Antibody Fv variants against a tail fiber protein

The starting design was an antibody Fv, a pair of heavy and light variable domains, modelled against a tail fiber protein.

Target sequence: MTIFIIDGTNPIMDAVGDQPTERSITLQNKGLSDITEPFTQVLVQAGQKVTFTLIGDEAHKQLLDNLDQINGLKGNVLQIVPTEAEEPTVPASGL

Starting design: VH: EVQLVQSGAEVKKPGESLKISCKGSGYTDTNYSIGWVRQMPGKGLEWMGIIDLDTLETRYSPSFQGQVTISADKSITTAYLQWSSLKASDTAMYYCARTEDGFNLAYWGQGTLVTVSS VL: DIVMTQTPLSSPVTLGQPASISCRSSQSLTDSDGFTYLSWLQQRPGQPPRLLIYDASTRASGVPDRFSGSGAGTDFTLKISRVEAEDVGVYYCMQTLKLPLTFGGGTKVEIK

Backbone model:
Amino acid sequence: MTIFIIDGTNPIMDAVGDQPTERSITLQNKGLSDITEPFTQVLVQAGQKVTFTLIGDEAHKQLLDNLDQINGLKGNVLQIVPTEAEEPTVPASGL
Amino acid sequence: EVQLVQSGAEVKKPGESLKISCKGSGYTDTNYSIGWVRQMPGKGLEWMGIIDLDTLETRYSPSFQGQVTISADKSITTAYLQWSSLKASDTAMYYCARTEDGFNLAYWGQGTLVTVSS
Amino acid sequence: DIVMTQTPLSSPVTLGQPASISCRSSQSLTDSDGFTYLSWLQQRPGQPPRLLIYDASTRASGVPDRFSGSGAGTDFTLKISRVEAEDVGVYYCMQTLKLPLTFGGGTKVEIK
């Protein structure tokens, strides 16, 4: 599985001494139509999730603003959800 | 707790119209979809279509496109399945189901038995 | 449309013995991010379907751990480690990747 990375760092802000914040973001489309997030260009097909790494605090703010706008226009269809790295369930010892 | 309560069993004649309902309770938000599933007597499950309760957008299985109408009233968290003219072959159990985590049909209504006979 | 093929059609089992149900899809249900859009439903006699497993292997809330799901891509398995009387019913796989949603034909589990 290839990690999908979006680097949204701002050289001026990062040059002031802040270390770029790295976030693992999972978007879920609960709607019936495909949605492309306009800042990241991430396509989330209807009923599916996409996980990507977003680098930069300004990029994160822009993403959140865009999600609010999309959801205000379309209904609450595109949401950040927990990134699930489900550990395998250990089989029960009965078999 | 999410519950889906469907309207009661129906006995109809061919040619009659029918509208059955699926009311959600336990939450008032509409950030989910309701799917309709047919089960003919002694047969498996068939997905009929789905409605998004926020946008009211619908999608139908090709097998059911033009055969039924799916609608909703989001103010009362209720979805509907409607026939303009029933056929004997519409005799079946009809389930509604609520999505969770994409298109996963996580919560199911108790079913509405529709019997169409002369 | 994604075709779901389920075997066996019927699985008579002795109480306390394991059961295994296979499901195959005509297209991969695992996307590039590793999410797998495969669910298992249980329908006990006279009852509506109930979600057992989603994401191929994750048990739904309240589902006993004797139920386990596995698989990725196009081949999936539901296992019941020790069949109990309450497990009698029909089990369906369901793909949730694309509309229209599609089901396997069902597997009847019964006590012999």

These structures were predicted and the binding outcomes estimated by computation, with nothing measured. Residues are numbered sequentially along each chain, not by an antibody scheme, and those marked heavy or light belong to the binder.

The heavy chain sat mainly against target loops. Heavy Ile50, Asp52, Glu57 and Arg59 of CDR-H2 gathered around target Leu32, as did heavy Phe103 of CDR-H3, which also reached target Ala46 and Gly47. Heavy Glu57 and Arg59 hydrogen-bonded to target Ser33, and heavy Asp101 to target Gln28, while heavy Asn31 and Asp54 met another loop at target Asn76. The light chain followed the target strand from Gln48 to Thr51, using light Asp33, Phe35 and Tyr37 of CDR-L1 and light Leu97 of CDR-L3. This design was the first template, the running best on which each step was built and against which it was compared.

1. Heavy S33F gave a far lower predicted affinity. Heavy Ser33 in CDR-H1 had only grazed target Lys30 and Leu32, and with phenylalanine there the complex could not be modelled reliably. A serine this close to the target loop probably occupied a space too small for an aromatic ring, so its sparse contacts did not imply spare room. The template kept serine.

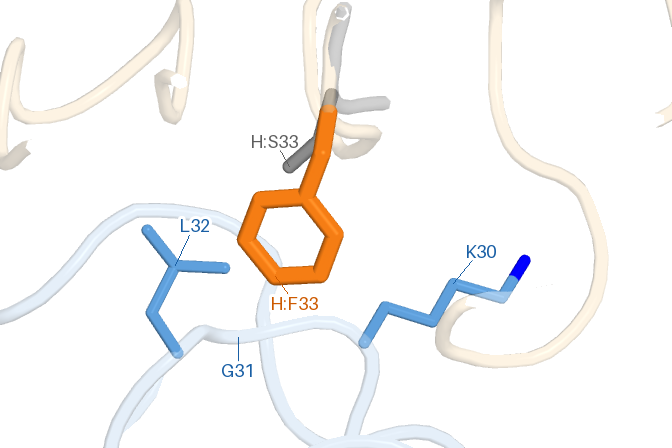
Heavy S33F laid onto the template's pose near target Lys30, Gly31 and Leu32, with the old side chain in gray, the new one in orange and target residues in blue. The close-ups each come from a single predicted structure, whose polar contacts are dashed; a bond that most other predictions lack is treated as absent in the text.

2. With heavy F103T, predicted affinity was much lower than the template's. Heavy Phe103 had lain across target Leu32, Ala46 and Gly47, whereas the variant had no dependable placement. Those residues offered a largely nonpolar surface suited to a broad ring, and the short, partly polar threonine presumably could not span it. The mutation was dropped.

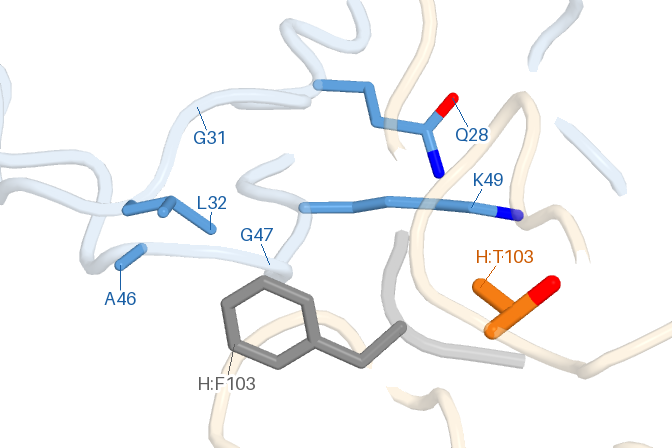
Heavy F103T superposed on the template's pose, with target Leu32, Ala46 and Gly47 among the residues shown.

3. Light D33F/Y37E lowered the predicted affinity. Light Asp33 had rested against target Val50 and Thr51 and hydrogen-bonded to the Thr51 backbone. Light Tyr37 had leaned on target Gln48 and bonded to the backbone of target Lys49. The variant's pose was too uncertain to assign new contacts. Phenylalanine could not supply a side-chain hydrogen bond, and glutamate lacked tyrosine's ring and hydroxyl, but this step did not separate their effects. Neither was adopted.

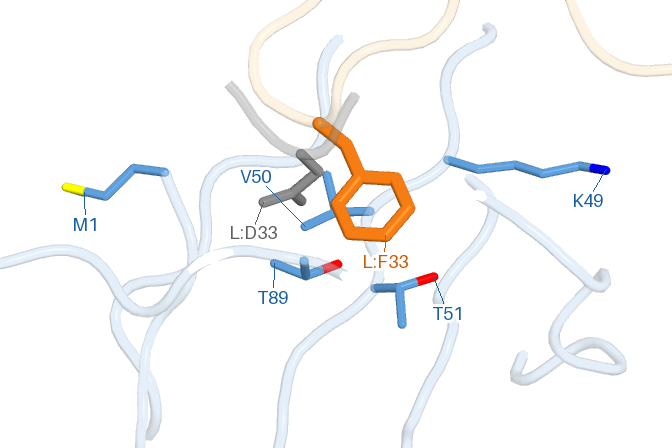
The light D33F site with target Met1, Lys49, Val50 and Thr51.

4. Heavy D54K left the predicted affinity about the same. Heavy Asp54 in CDR-H2 had hydrogen-bonded to the backbone of target Asn76, while the lysine lay against target Gly75. Losing the bond and reversing the charge made little difference, which suggested a tolerant position at the rim of the interface. The template stayed as it was.

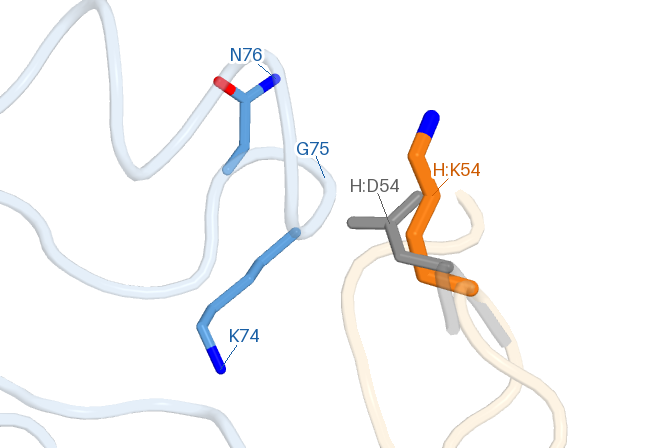
Heavy D54K beside target Lys74, Gly75 and Asn76.

5. Predicted affinity was essentially unchanged by light F35L. Leucine packed against target Lys49 just as light Phe35 had, although light Leu97 lost its packing on target Gln48. The hydrocarbon stem of a lysine can accept an aromatic or an aliphatic neighbour, which may be why either served. Phenylalanine was retained.

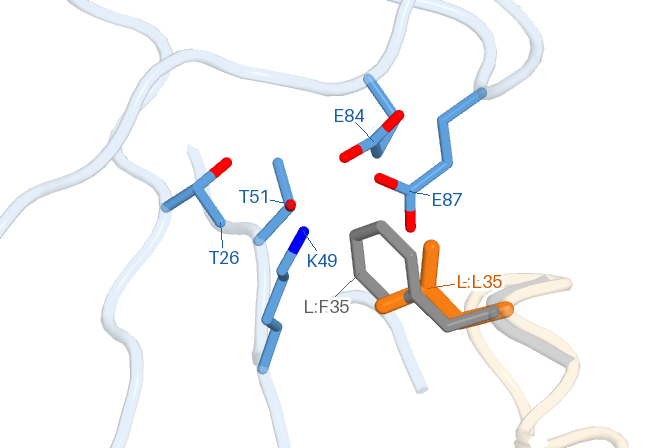
Light F35L with target Thr26, Lys49, Thr51 and Glu84.

6. The pair heavy G102Y/light Y37Q had a lower predicted affinity than the template. Heavy Gly102 in CDR-H3 had made only glancing contact with target Gln28 and Gly47, and light Tyr37 had held the strand at target Gln48 and Lys49. No trustworthy pose emerged. Tyrosine in place of glycine may have crowded or stiffened the loop, or glutamine may have been a poor substitute for the light-chain ring. Both mutations were set aside.

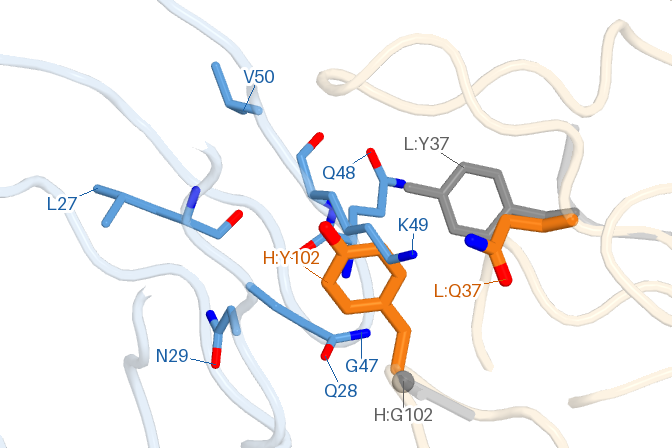
Heavy G102Y/light Y37Q overlaid on the template's pose near target Gln28, Gly47, Gln48 and Lys49.

7. Heavy D54I made no appreciable difference to predicted affinity. Like the lysine before it, isoleucine exchanged the hydrogen bond to the target Asn76 backbone for contact with target Gly75. Heavy Arg59 also lost its bond to target Ser33. Acidic, basic and nonpolar side chains had now fared alike at heavy position 54, and aspartate remained.

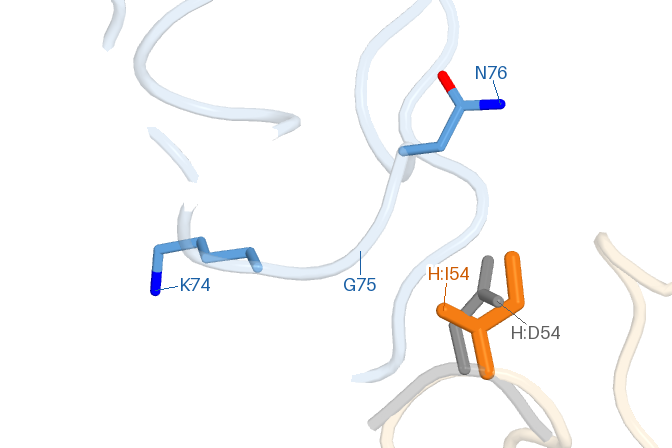
Heavy D54I next to target Lys74, Gly75 and Asn76.

8. Light D33H gave a higher predicted affinity. Aspartate had contacted target Val50 and Thr51 and bonded to the Thr51 backbone, whereas histidine kept only the packing on Val50. The contacts alone therefore did not explain the gain. One possibility was that a mostly neutral ring sat more comfortably beside valine than a carboxylate, which is costly to remove from water. This variant became the template.

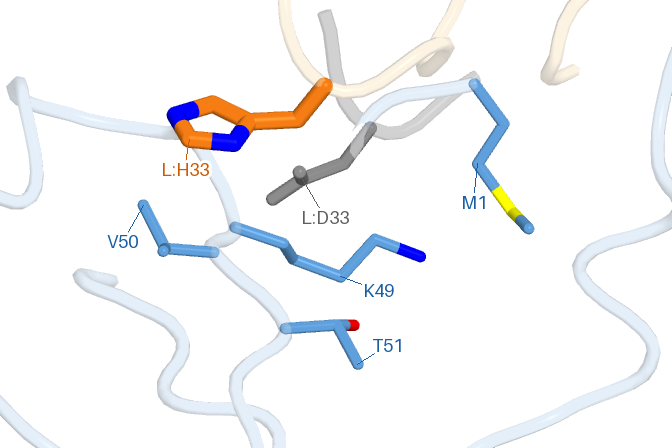
Light D33H with target Met1, Lys49, Val50 and Thr51.

9. With heavy T58F/light H33F, predicted affinity was higher again. Heavy position 58 in CDR-H2 only brushed target Leu32, whether it held threonine or phenylalanine. Light Phe33 kept histidine's contact with target Val50 and also reached target Phe4. That hydrophobic packing was a plausible source of the gain, although neither mutation was tested alone. The result also hinted that light Y37E had been the costlier part of step 3. Both phenylalanines entered the template.

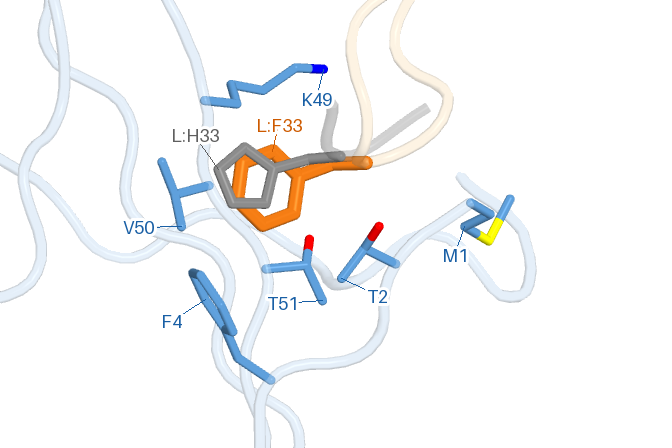
The light H33F site with target Phe4, Val50 and Thr51 and their neighbours.

10. Predicted affinity for light F33W was lower. Phenylalanine had touched target Phe4 and Val50, while tryptophan lay on target Val50 and Thr51. Nearby, light Phe35 gave up a contact with target Thr51 and picked up one with target Glu84. The larger indole seemed to fit less well and to disturb its neighbour, so the template kept light Phe33.

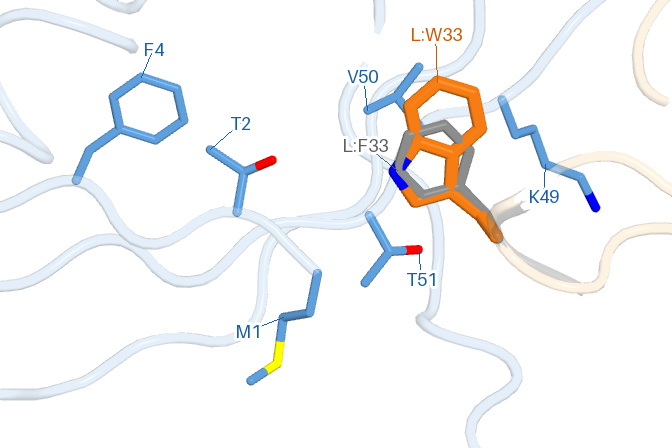
Light F33W among target Thr2, Phe4, Val50 and Thr51.

11. Light Y37R sent the predicted affinity far lower. Tyrosine had combined packing on target Gln48 with a hydrogen bond to the target Lys49 backbone, and the arginine variant could not be placed with confidence. Arginine can donate hydrogen bonds, but it is flexible and would have brought a positive charge near that lysine. Since the variants carrying glutamate and glutamine here had also fallen, the simplest inference was that the site needed tyrosine's rigid ring and positioned hydroxyl. Tyrosine stayed.

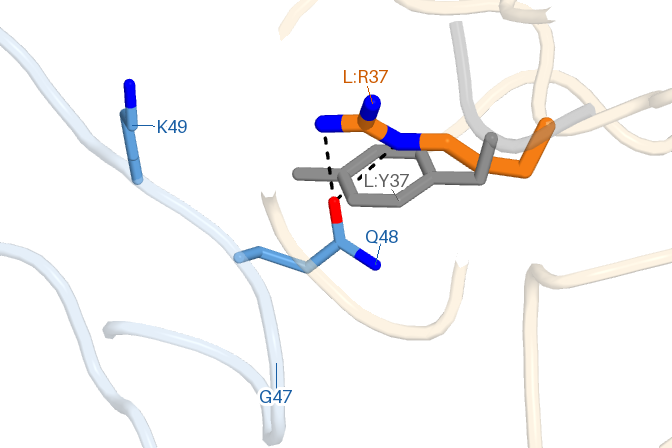
Light Y37R beside target Gly47, Gln48 and Lys49.

12. Heavy N31H raised the predicted affinity. In the template, heavy Asn31 of CDR-H1 had rested on target Lys30 and Asn76. Histidine preserved those contacts, added target Val77, and hydrogen-bonded to the backbone of target Lys74 and Gly75. Heavy Thr55 also came against target Lys74, while heavy Asp54 lost its bond to the target Asn76 backbone. The imidazole probably suited this loop by offering both a flat packing face and nitrogens able to pair with exposed backbone. The mutation was carried forward.

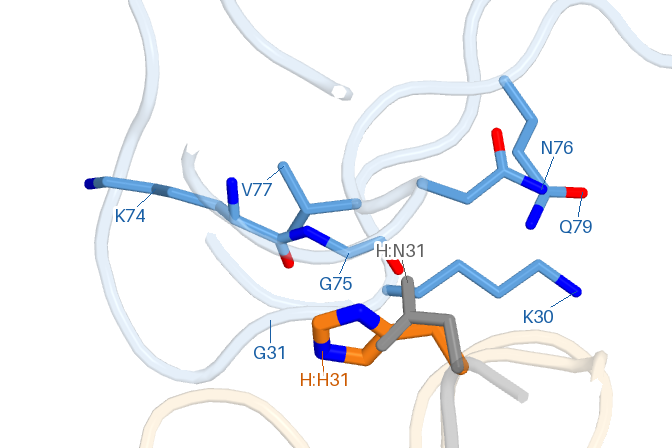
Heavy N31H with target Lys30, Lys74, Gly75, Asn76 and Val77.

13. For heavy F58L/D101Q, predicted affinity was lower than the template's. Heavy Leu58 remained as marginal to target Leu32 as the phenylalanine had been. Heavy Asp101 had bonded to target Gln28 through its side chain, but the glutamine did so through its backbone. Elsewhere, light Asp55 gained a salt bridge to target Lys49, and light Phe33 recovered a contact with target Phe4 that the current template lacked. These additions did not offset the loss. The missing aspartate bond was a reasonable suspect, though the two mutations were not separated, and neither was kept.

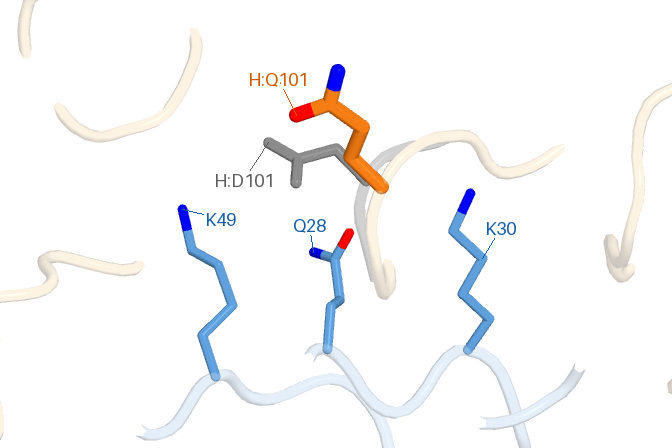
The heavy D101Q site with target Gln28, Lys30 and Lys49.

14. Light S32A held the predicted affinity about level. Light Ser32 in CDR-L1 had used its main chain to hydrogen-bond with target Thr2. Alanine preserved the backbone-to-backbone bond, though the bond to the threonine side chain disappeared. An interaction made through the main chain would be expected to tolerate such a small substitution. The template was unchanged.

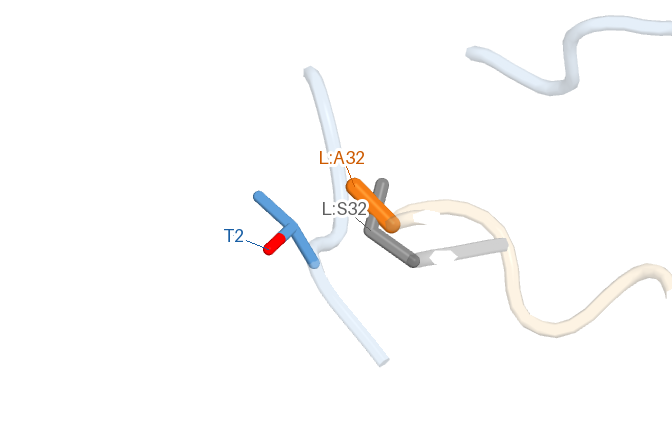
Light S32A next to target Thr2.

15. Heavy F103R resulted in a much lower predicted affinity. The ring had still covered target Leu32, Ala46 and Gly47, and the arginine variant found no reliable pose. Arginine had the reach that threonine lacked in step 2, yet it also fared badly. Together the two suggested that this patch needed a side chain both large and nonpolar. Phenylalanine was retained.

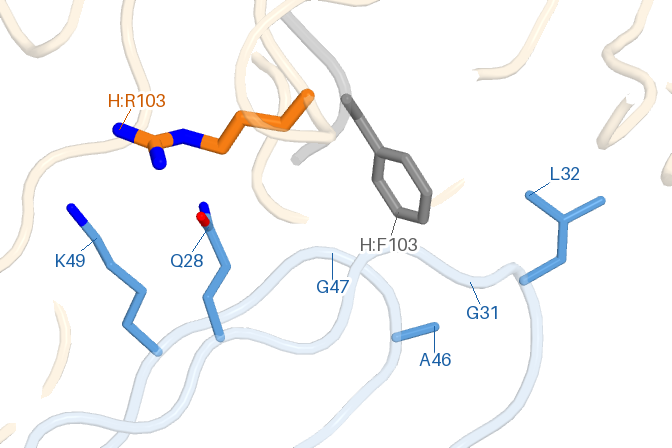
Heavy F103R laid onto the template's pose near target Gln28, Leu32, Ala46 and Gly47.

16. After heavy D54Q, predicted affinity was much the same. Heavy Asp54 by now only skimmed target Lys74 and Gly75, and glutamine did likewise. This agreed with the earlier mutations at the position, where the side chain appeared to contribute little. The mutation was not taken up.

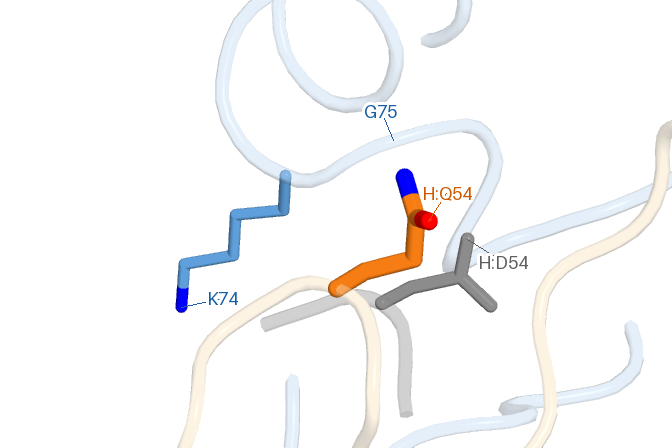
Heavy D54Q beside target Lys74 and Gly75.

The best design overall was the template from step 12, which differed from the start by heavy N31H/T58F and light D33F. Its predicted affinity was far higher than that of the starting design, and its interface was modelled with confidence.

Final design: VH: EVQLVQSGAEVKKPGESLKISCKGSGYTDTHYSIGWVRQMPGKGLEWMGIIDLDTLEFRYSPSFQGQVTISADKSITTAYLQWSSLKASDTAMYYCARTEDGFNLAYWGQGTLVTVSS VL: DIVMTQTPLSSPVTLGQPASISCRSSQSLTDSFGFTYLSWLQQRPGQPPRLLIYDASTRASGVPDRFSGSGAGTDFTLKISRVEAEDVGVYYCMQTLKLPLTFGGGTKVEIK

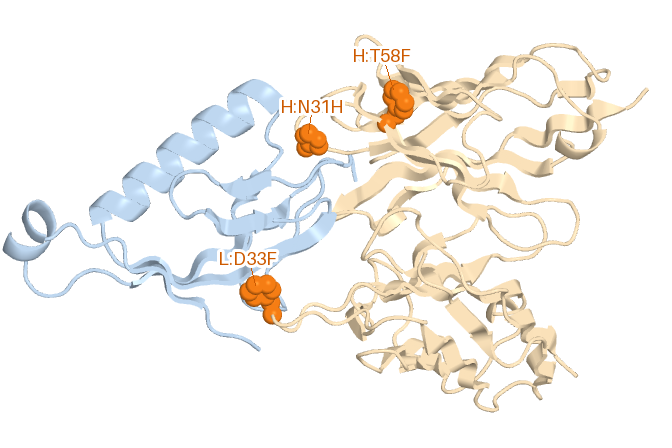
The whole final complex, with the target in pale blue, the binder in pale orange and the side chains that differ from the start as orange spheres.

The predictions favored a binder anchored by heavy Phe103, a broad nonpolar ring over target Leu32, Ala46 and Gly47, and by light Tyr37, whose ring and hydroxyl engaged target Gln48 and the Lys49 backbone. Around these, they preferred histidine at heavy position 31 for the target loop from Lys74 to Val77, and a medium-sized ring at light position 33 against target Val50. Phenylalanine filled that place in the best design, although its benefit was never separated from that of heavy Phe58. Heavy Asp101 appeared worth keeping for its bond to target Gln28. Heavy Ile50, Asp52, Glu57 and Arg59 met target Leu32 and Ser33 in both the starting and final designs, but were never varied.

Heavy position 54 tolerated very different side chains, light position 35 accepted leucine, and light position 32 accepted alanine, all without a predicted gain. The predictions argued against a bulky ring at heavy position 33, a small polar or charged residue at heavy position 103, replacement of light Tyr37, and aspartate or the oversized tryptophan at light position 33.